# Designing a minibinder against a DUF306 domain

The target was a DUF306 domain-containing protein from Sphingomonadaceae, possibly a single domain of a larger protein.

Target sequence: MGSQWHFAAIDGRAPEDASAQVTFEGEHLLVQVGCNQLKGPWRMEAERLIAGPFDQTEAVCPSASWEQGNAVSALLAATPRVTVEGKRMILQSSGHTAELTRAVD

Starting minibinder, 64 residues: GLEELLEFKAPIYEAMKKYYREKMIEAFKAGDMEAFTKAAQEWDEYRVKYYKNSQALKDYLAKQ

Predicted structure:
């Protein structure tokens, strides 16, 4: 069983690519943002998301999309605090924030 | 020159990225969240350095 979440905001801005998403699938997390795909183990430690180490694929893409991918990667590397309210998830670190909405089944 | 410097840095950044990925694995297994976060942030920093170094080399070569 898993859950799929679409990015609604990355550091207060709309995602450059509408396909930007995070999928929790069993013990694995899949992240697609910009031209990067990250896959790795995850778990919660208290209210913090511990995700990685990641297998990563790189692709060439416009700089704005690449910058958002960097922001999300840095956010995850900082083991962000997770808040979930209904279908809304907030990931927060000292340097980055992301807002996600749960995908419909 | 600049090309040679960028070519010299590339394998160093890649090796550092690999090193910190291994540190993340060790910390994940140990349940050590502080060590994991430190290694993850280093991994991410070298990921960016490697990418920027690659782009700088491409930009230099495109001007030749």
């Amino acid at each position: 069983m898993g859950s799929q979440w679409h990015f609604a905001a990355i550091d207060g801005r709309a995602p450059e690519d509408a396909s930007a998403q995070v999928t929790f699938e069993g013990e694995h997390l899949l992240v697609q943002v910009g031209c990067n795909q990250l896959k790795g183990p995850w778990r919660m430690e208290a209210e913090r998301l511990i995700a990685g180490p990641f297998d990563q694929t790189e692709a060439v893409c416009p700089s704005a999309s690449w910058e958002q991918g960097n922001a999300v990667s840095a956010l995850l590397a900082a083991t962000p605090r997770v808040t979930v309210e209904g279908k809304r998830m907030i990931l927060q670190s000292s340097g980055h924030t992301a807002e996600l909405t749960r995908a419909v089944d | 020159g600049l090309e040679e410097l960028l070519e010299f840095k590339a394998p160093i950044y890649e090796a550092m990225k690999k090193y910190y990925r291994e540190k993340m694995i060790e910390a994940f297994k140990a349940g050590d969240m502080e060590a994991f976060t430190k290694a993850a942030q280093e991994w991410d920093e070298y990921r960016v350095k490697y990418y920027k170094n690659s782009q700088a080399l491409k930009d230099y070569l495109a001007k030749q």

The site spanned target strands around Ile50, a loop through Pro53, and helical surface from Trp66 to Ala78. Every structure and outcome here was computed rather than measured. Each trial mutated the incumbent, the best design so far.

## Trial 1: D44I and Y51F

Binder Asp44 hydrogen-bonded to target Ser73, and binder Tyr51 rested against target Trp66. With D44I and Y51F, predicted binding fell far below the incumbent's. No reliable pose emerged. Isoleucine cannot replace aspartate's side-chain hydrogen bond, a possible cause.

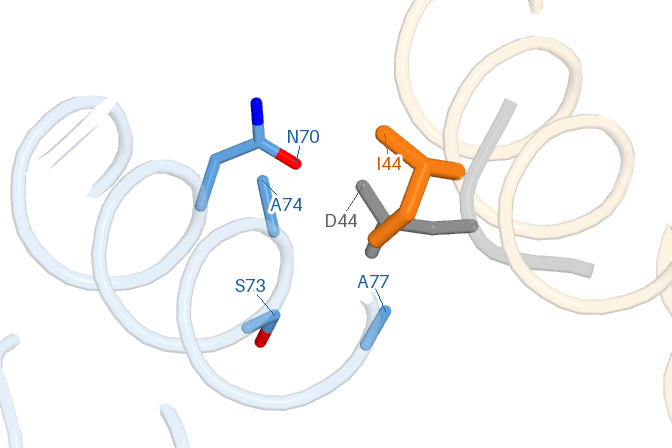
D44I near target Ser73 and Ala77, with the old side chain gray, the new one orange and target residues blue. Each close-up shows one of several predicted models, with close polar atoms joined by dashes; the discussion ignores those that don't recur across predictions.

## Trial 2: T37L and R47Y

Binder Thr37 hydrogen-bonded to target Thr79, and binder Arg47 to target Asn70 and Ser73. Carrying T37L and R47Y, the binder formed a far weaker predicted interaction. Its placement was uncertain, perhaps because these polar links were disrupted.

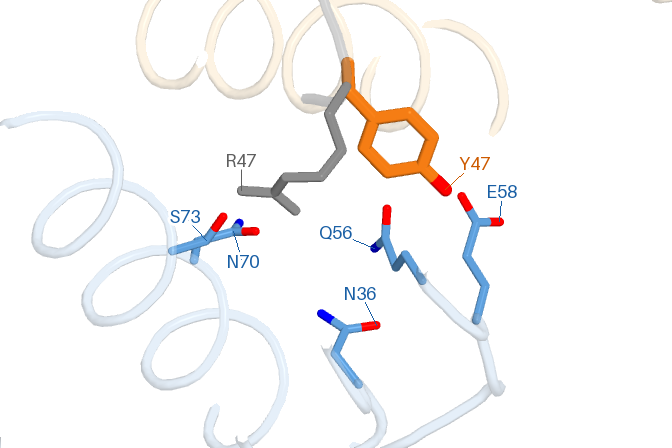
R47Y, overlaid on the incumbent's pose, near target Asn70 and Ser73.

## Trial 3: F36N and A40V

Binder Phe36 lay against target Ile50, Ala51, Gly52 and Thr79, while binder Ala40 touched target Ala77. Mutated by F36N and A40V, the design was expected to bind less strongly. No dependable pose resulted; asparagine may have covered too little surface, or valine crowded its neighbors.

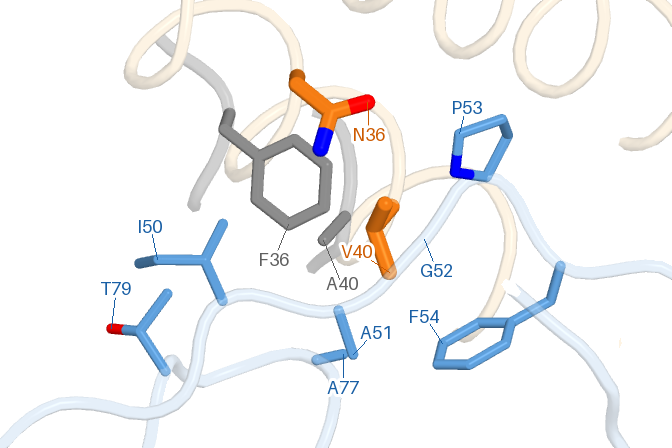
F36N and A40V near target Ile50, Ala77 and Thr79.

## Trial 4: R47Q and Y51F

Binder Arg47 reached target Gln56, Asn70 and Ser73, and binder Tyr51 met target Trp66. With R47Q and Y51F, expected binding dropped sharply. The pose was unresolved. Glutamine remains polar but lacks arginine's reach and charge, which may have mattered.

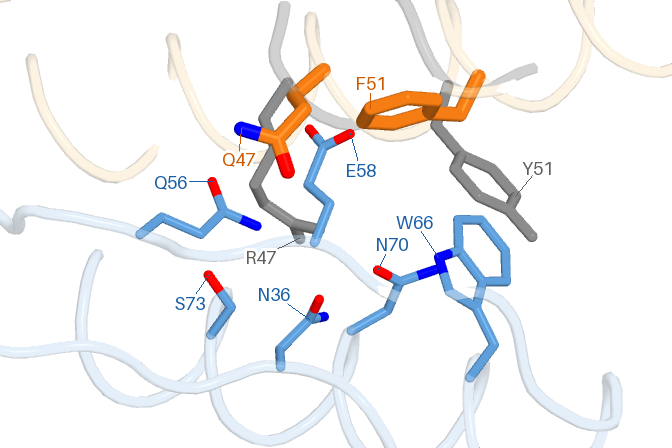
R47Q and Y51F, overlaid on the incumbent's pose, near target Trp66, Asn70 and Ser73.

## Trial 5: D44F and K52I

Binder Asp44 sat against target Ser73 and Ala77, and binder Lys52 against target Trp66. Carrying D44F and K52I, the design had a much weaker modelled interaction. It found no convincing placement, possibly because a bulky nonpolar ring suited the serine hydroxyl poorly.

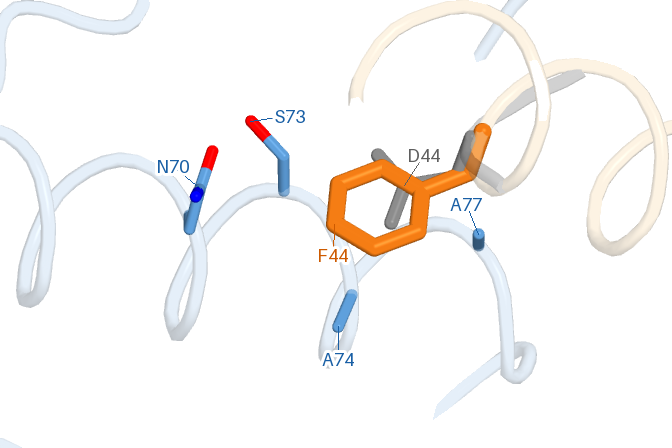
D44F near target Ser73 and Ala77.

## Trial 6: F36K and D44E

Binder Phe36 covered the target's Ile50 patch, and binder Asp44 bonded to target Ser73. After F36K and D44E, the design was predicted to bind about as strongly, and the incumbent stayed.

Binder Lys36 touched target Ile50 and Gly52 and hydrogen-bonded to the Ala51 backbone, while binder Glu44 kept the Ser73 bond. Lysine's hydrocarbon stem and amino tip apparently compensated for the ring.

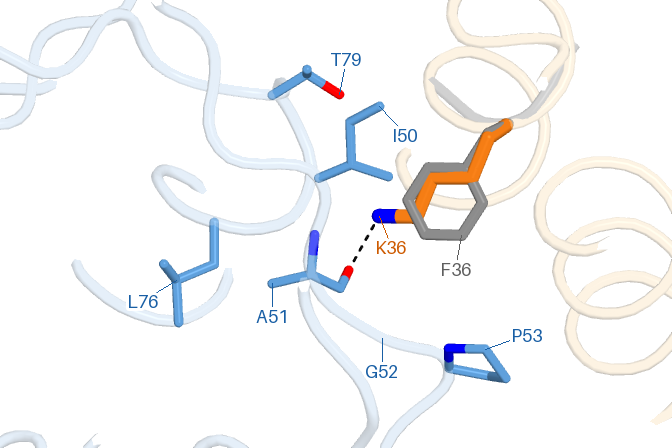
F36K near target Ile50, Ala51 and Gly52.

## Trial 7: F36E and V48W

Binder Phe36 contacted target Ile50 through Gly52, whereas binder Val48 only grazed target Trp66 and Asn70. With F36E and V48W, computed binding decreased greatly. No trustworthy pose appeared. Unlike lysine, glutamate cannot donate a hydrogen bond to a backbone carbonyl, though tryptophan's bulk could equally have been responsible.

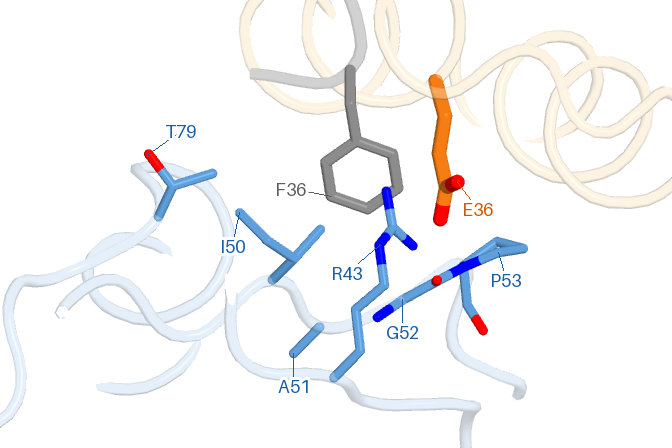
F36E near target Ile50, Ala51 and Thr79.

## Trial 8: K17L and F36Y

Binder Lys17 hydrogen-bonded to target Gln56, and binder Phe36 nestled between target Ile50 and Thr79. Carrying K17L and F36Y, the binder made a weaker predicted interaction. Its position was unclear, so the lost lysine bond and the added hydroxyl both remained suspects.

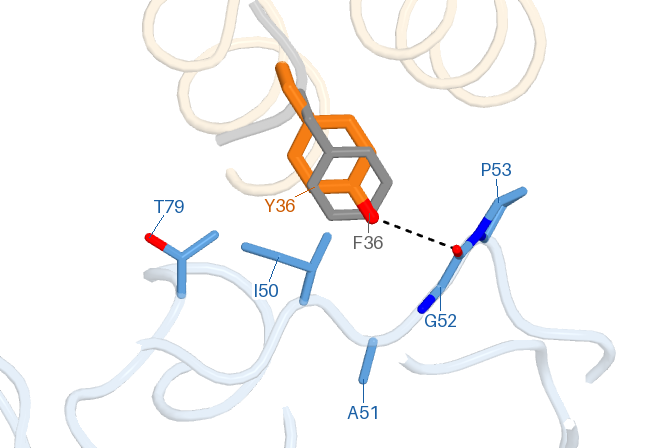
F36Y near target Ile50, Gly52 and Thr79.

## Trial 9: F36G and R47M

Binder Phe36 supplied packing around target Ile50, and binder Arg47 supplied hydrogen bonds to target Asn70 and Ser73. Mutated by F36G and R47M, the design was expected to bind far less strongly. No credible pose formed. Glycine removes the side chain and methionine lacks the guanidinium group, so both patches probably suffered.

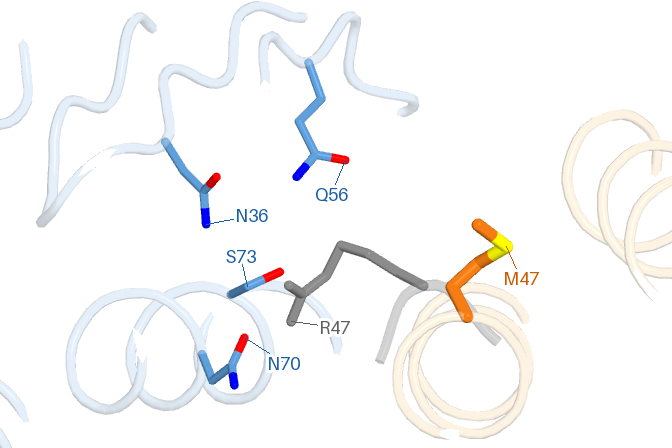
R47M, overlaid on the incumbent's pose, near target Asn70 and Ser73.

## Trial 10: G31Y and Q41W

Binder Gly31, in a loop, brushed target Arg43, and binder Gln41 touched target Ala77. With G31Y and Q41W, predicted binding stayed roughly level, and neither was kept.

Binder Tyr31 leaned on target Arg43, while binder Trp41 contacted target Ala77 and Ala78 and hydrogen-bonded to the Ala77 backbone. Losses elsewhere, including binder Arg21's bond to the target Phe54 backbone, may have offset these gains.

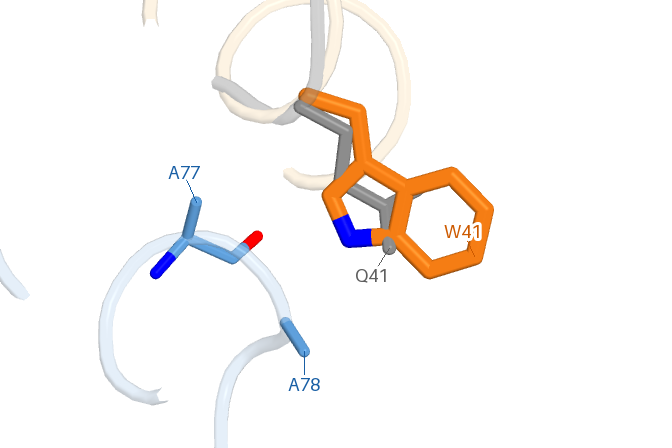
Q41W near target Ala77 and Ala78.

## Trial 11: D44Y, Y51F and K52R

Binder Asp44 bonded to target Ser73, while binder Tyr51 and Lys52 both touched target Trp66. Carrying D44Y, Y51F and K52R, the design formed a far weaker computed interaction. The pose was again uncertain. Position 44 seemed to prefer a carboxylate, although it was never changed alone.

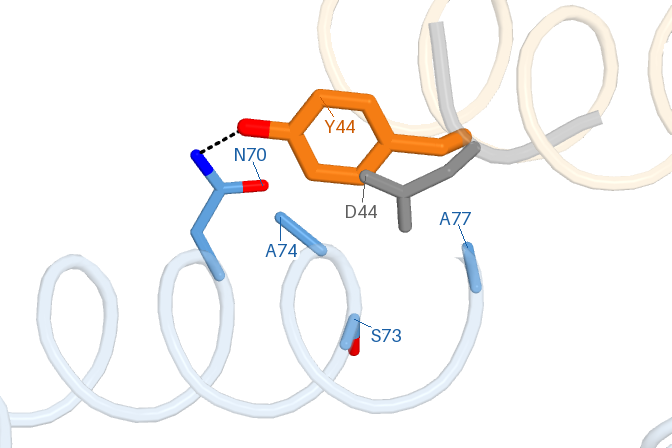
D44Y near target Ser73 and Ala77.

## Trial 12: R21L and Q55K

Binder Arg21 lay on target Pro53, hydrogen-bonded to the Phe54 backbone and formed a salt bridge with Asp55. Binder Gln55 had no consistent partner. After R21L and Q55K, the design was predicted to bind more strongly and became the incumbent.

Binder Leu21 retained only the Pro53 contact, and binder Lys55 reached target Val60. Binder Phe28 and Trp43 also gained contacts with target Pro53 and Gln56, respectively. Better packing plausibly outweighed the lost polar bonds, which are often worth little when exposed to water.

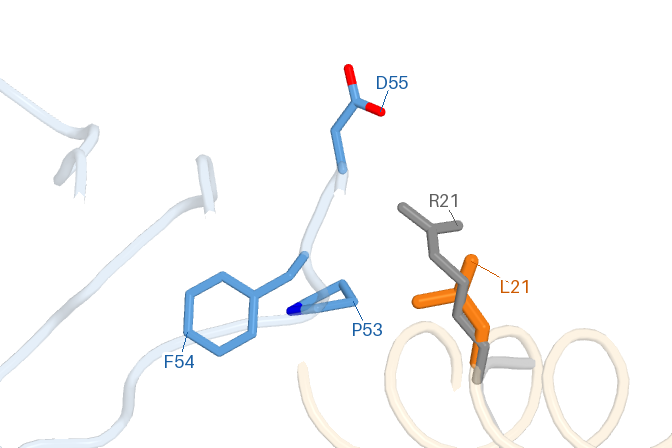
R21L near target Pro53, Phe54 and Asp55.

## Trial 13: M33V and T37E

Binder Met33 touched target Glu45 and Ile50, and binder Thr37 touched target Ala78 and hydrogen-bonded to Thr79. With M33V and T37E, expected binding increased, and both were carried forward.

Binder Val33 preserved methionine's contacts, while binder Glu37 preserved threonine's and added a salt bridge to target Arg48. Binder Phe28 gained a backbone hydrogen bond to target Arg43. Either new bond could have helped.

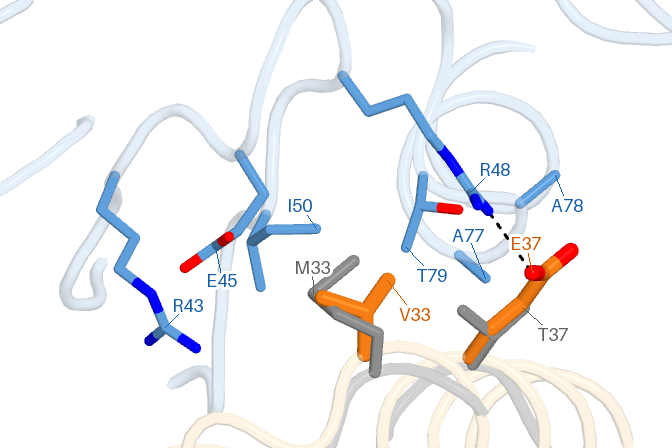
M33V and T37E near target Glu45, Arg48, Ile50 and Thr79.

## Trial 14: V48Y and Y51I

In the incumbent, binder Val48 touched target Trp66, and binder Tyr51 spanned target Glu58, Val60 and Trp66. Carrying V48Y and Y51I, the binder made a weaker predicted interaction.

Binder Tyr48 added contact with target Asn70, but binder Ile51 lost Val60. That loss, or crowding by the new ring, may explain the decline.

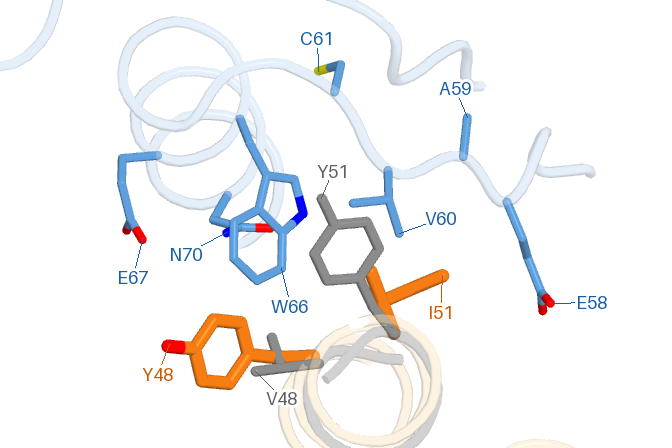
V48Y and Y51I near target Val60, Trp66 and Asn70.

## Trial 15: L21R, R47E and V48A

Binder Leu21 touched target Pro53, and binder Val48 touched target Trp66. Binder Arg47 now formed a salt bridge with target Glu58 alongside its hydrogen bonds. Mutated by L21R, R47E and V48A, the design was expected to bind much less strongly. No reliable pose remained; reversing the charge beside Glu58 probably introduced repulsion.

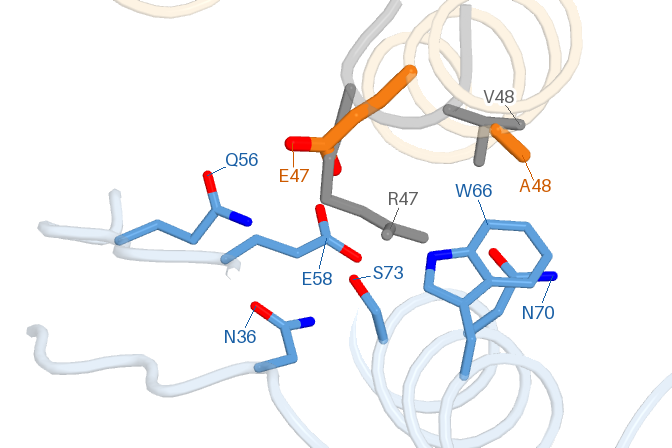
R47E and V48A, overlaid on the incumbent's pose, near target Glu58, Trp66 and Asn70.

## Trial 16: I25K, E37T and Y51Q

Binder Ile25 rested on target Pro53, binder Glu37 paired with target Arg48, and binder Tyr51 covered target Glu58, Val60 and Trp66. With I25K, E37T and Y51Q, predicted binding rose, giving a new incumbent.

Binder Lys25 still touched Pro53, and the restored Thr37 kept the Thr79 bond without the salt bridge. Binder Gln51 retained Val60 and Trp66 and hydrogen-bonded to the Glu58 backbone. Binder Tyr13 gained a hydrogen bond to Glu58, and binder Lys17 left target Gln56 for a salt bridge with Glu58. This network plausibly drove the gain, though no mutation was isolated.

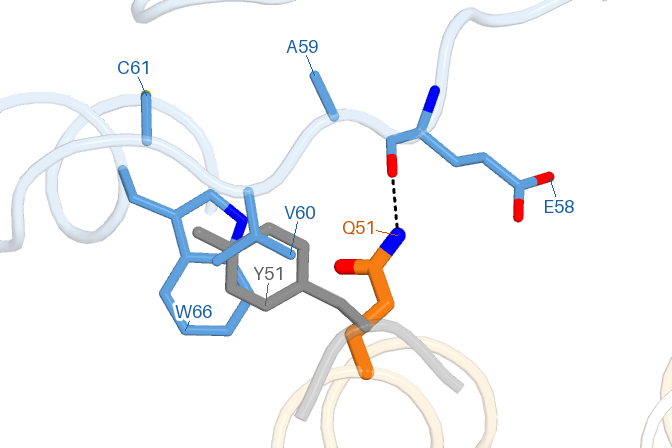
Y51Q near target Glu58, Val60 and Trp66.

## The final design

The best design came from trial 16 and carried R21L, I25K, M33V, Y51Q and Q55K. Its modelled interface was confident, and its predicted binding far exceeded the starting design's.

Final sequence: GLEELLEFKAPIYEAMKKYYLEKMKEAFKAGDVEAFTKAAQEWDEYRVKYQKNSKALKDYLAKQ

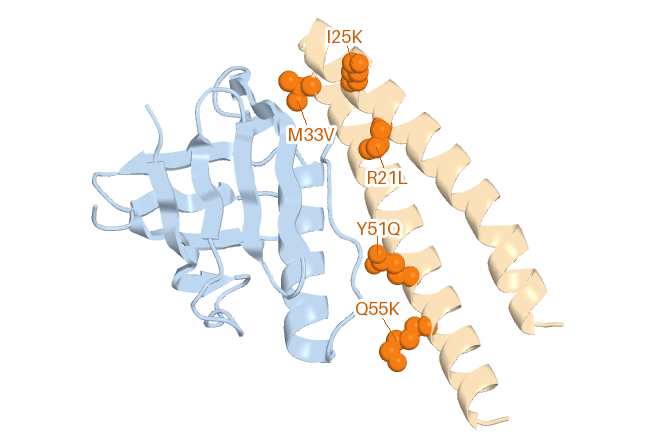
The final complex, with the target pale blue, the binder pale orange and side chains that differ from the start as orange spheres.

## What this target wants

The predictions favored hydrocarbon packing around target Ile50 and Pro53, supplied by binder Leu21, Met24, Phe28, Val33, Phe36 and the stem of Lys25. Along the target's helical surface, they favored arginine at binder position 47 for Asn70 and Ser73, a carboxylate at 44 for Ser73, and threonine or glutamate at 37 for Thr79. Around target Glu58, Val60 and Trp66, they favored hydrogen-bond donors at binder positions 13, 17 and 51, with lysines at 52 and 55 adding packing.

They disfavored designs that replaced binder Arg47, put hydrophobic or aromatic residues at 44, or put large rings at 48. At 36, lysine was the only replacement seen without a predicted loss. Because mutations always came in groups, these preferences remain inferences.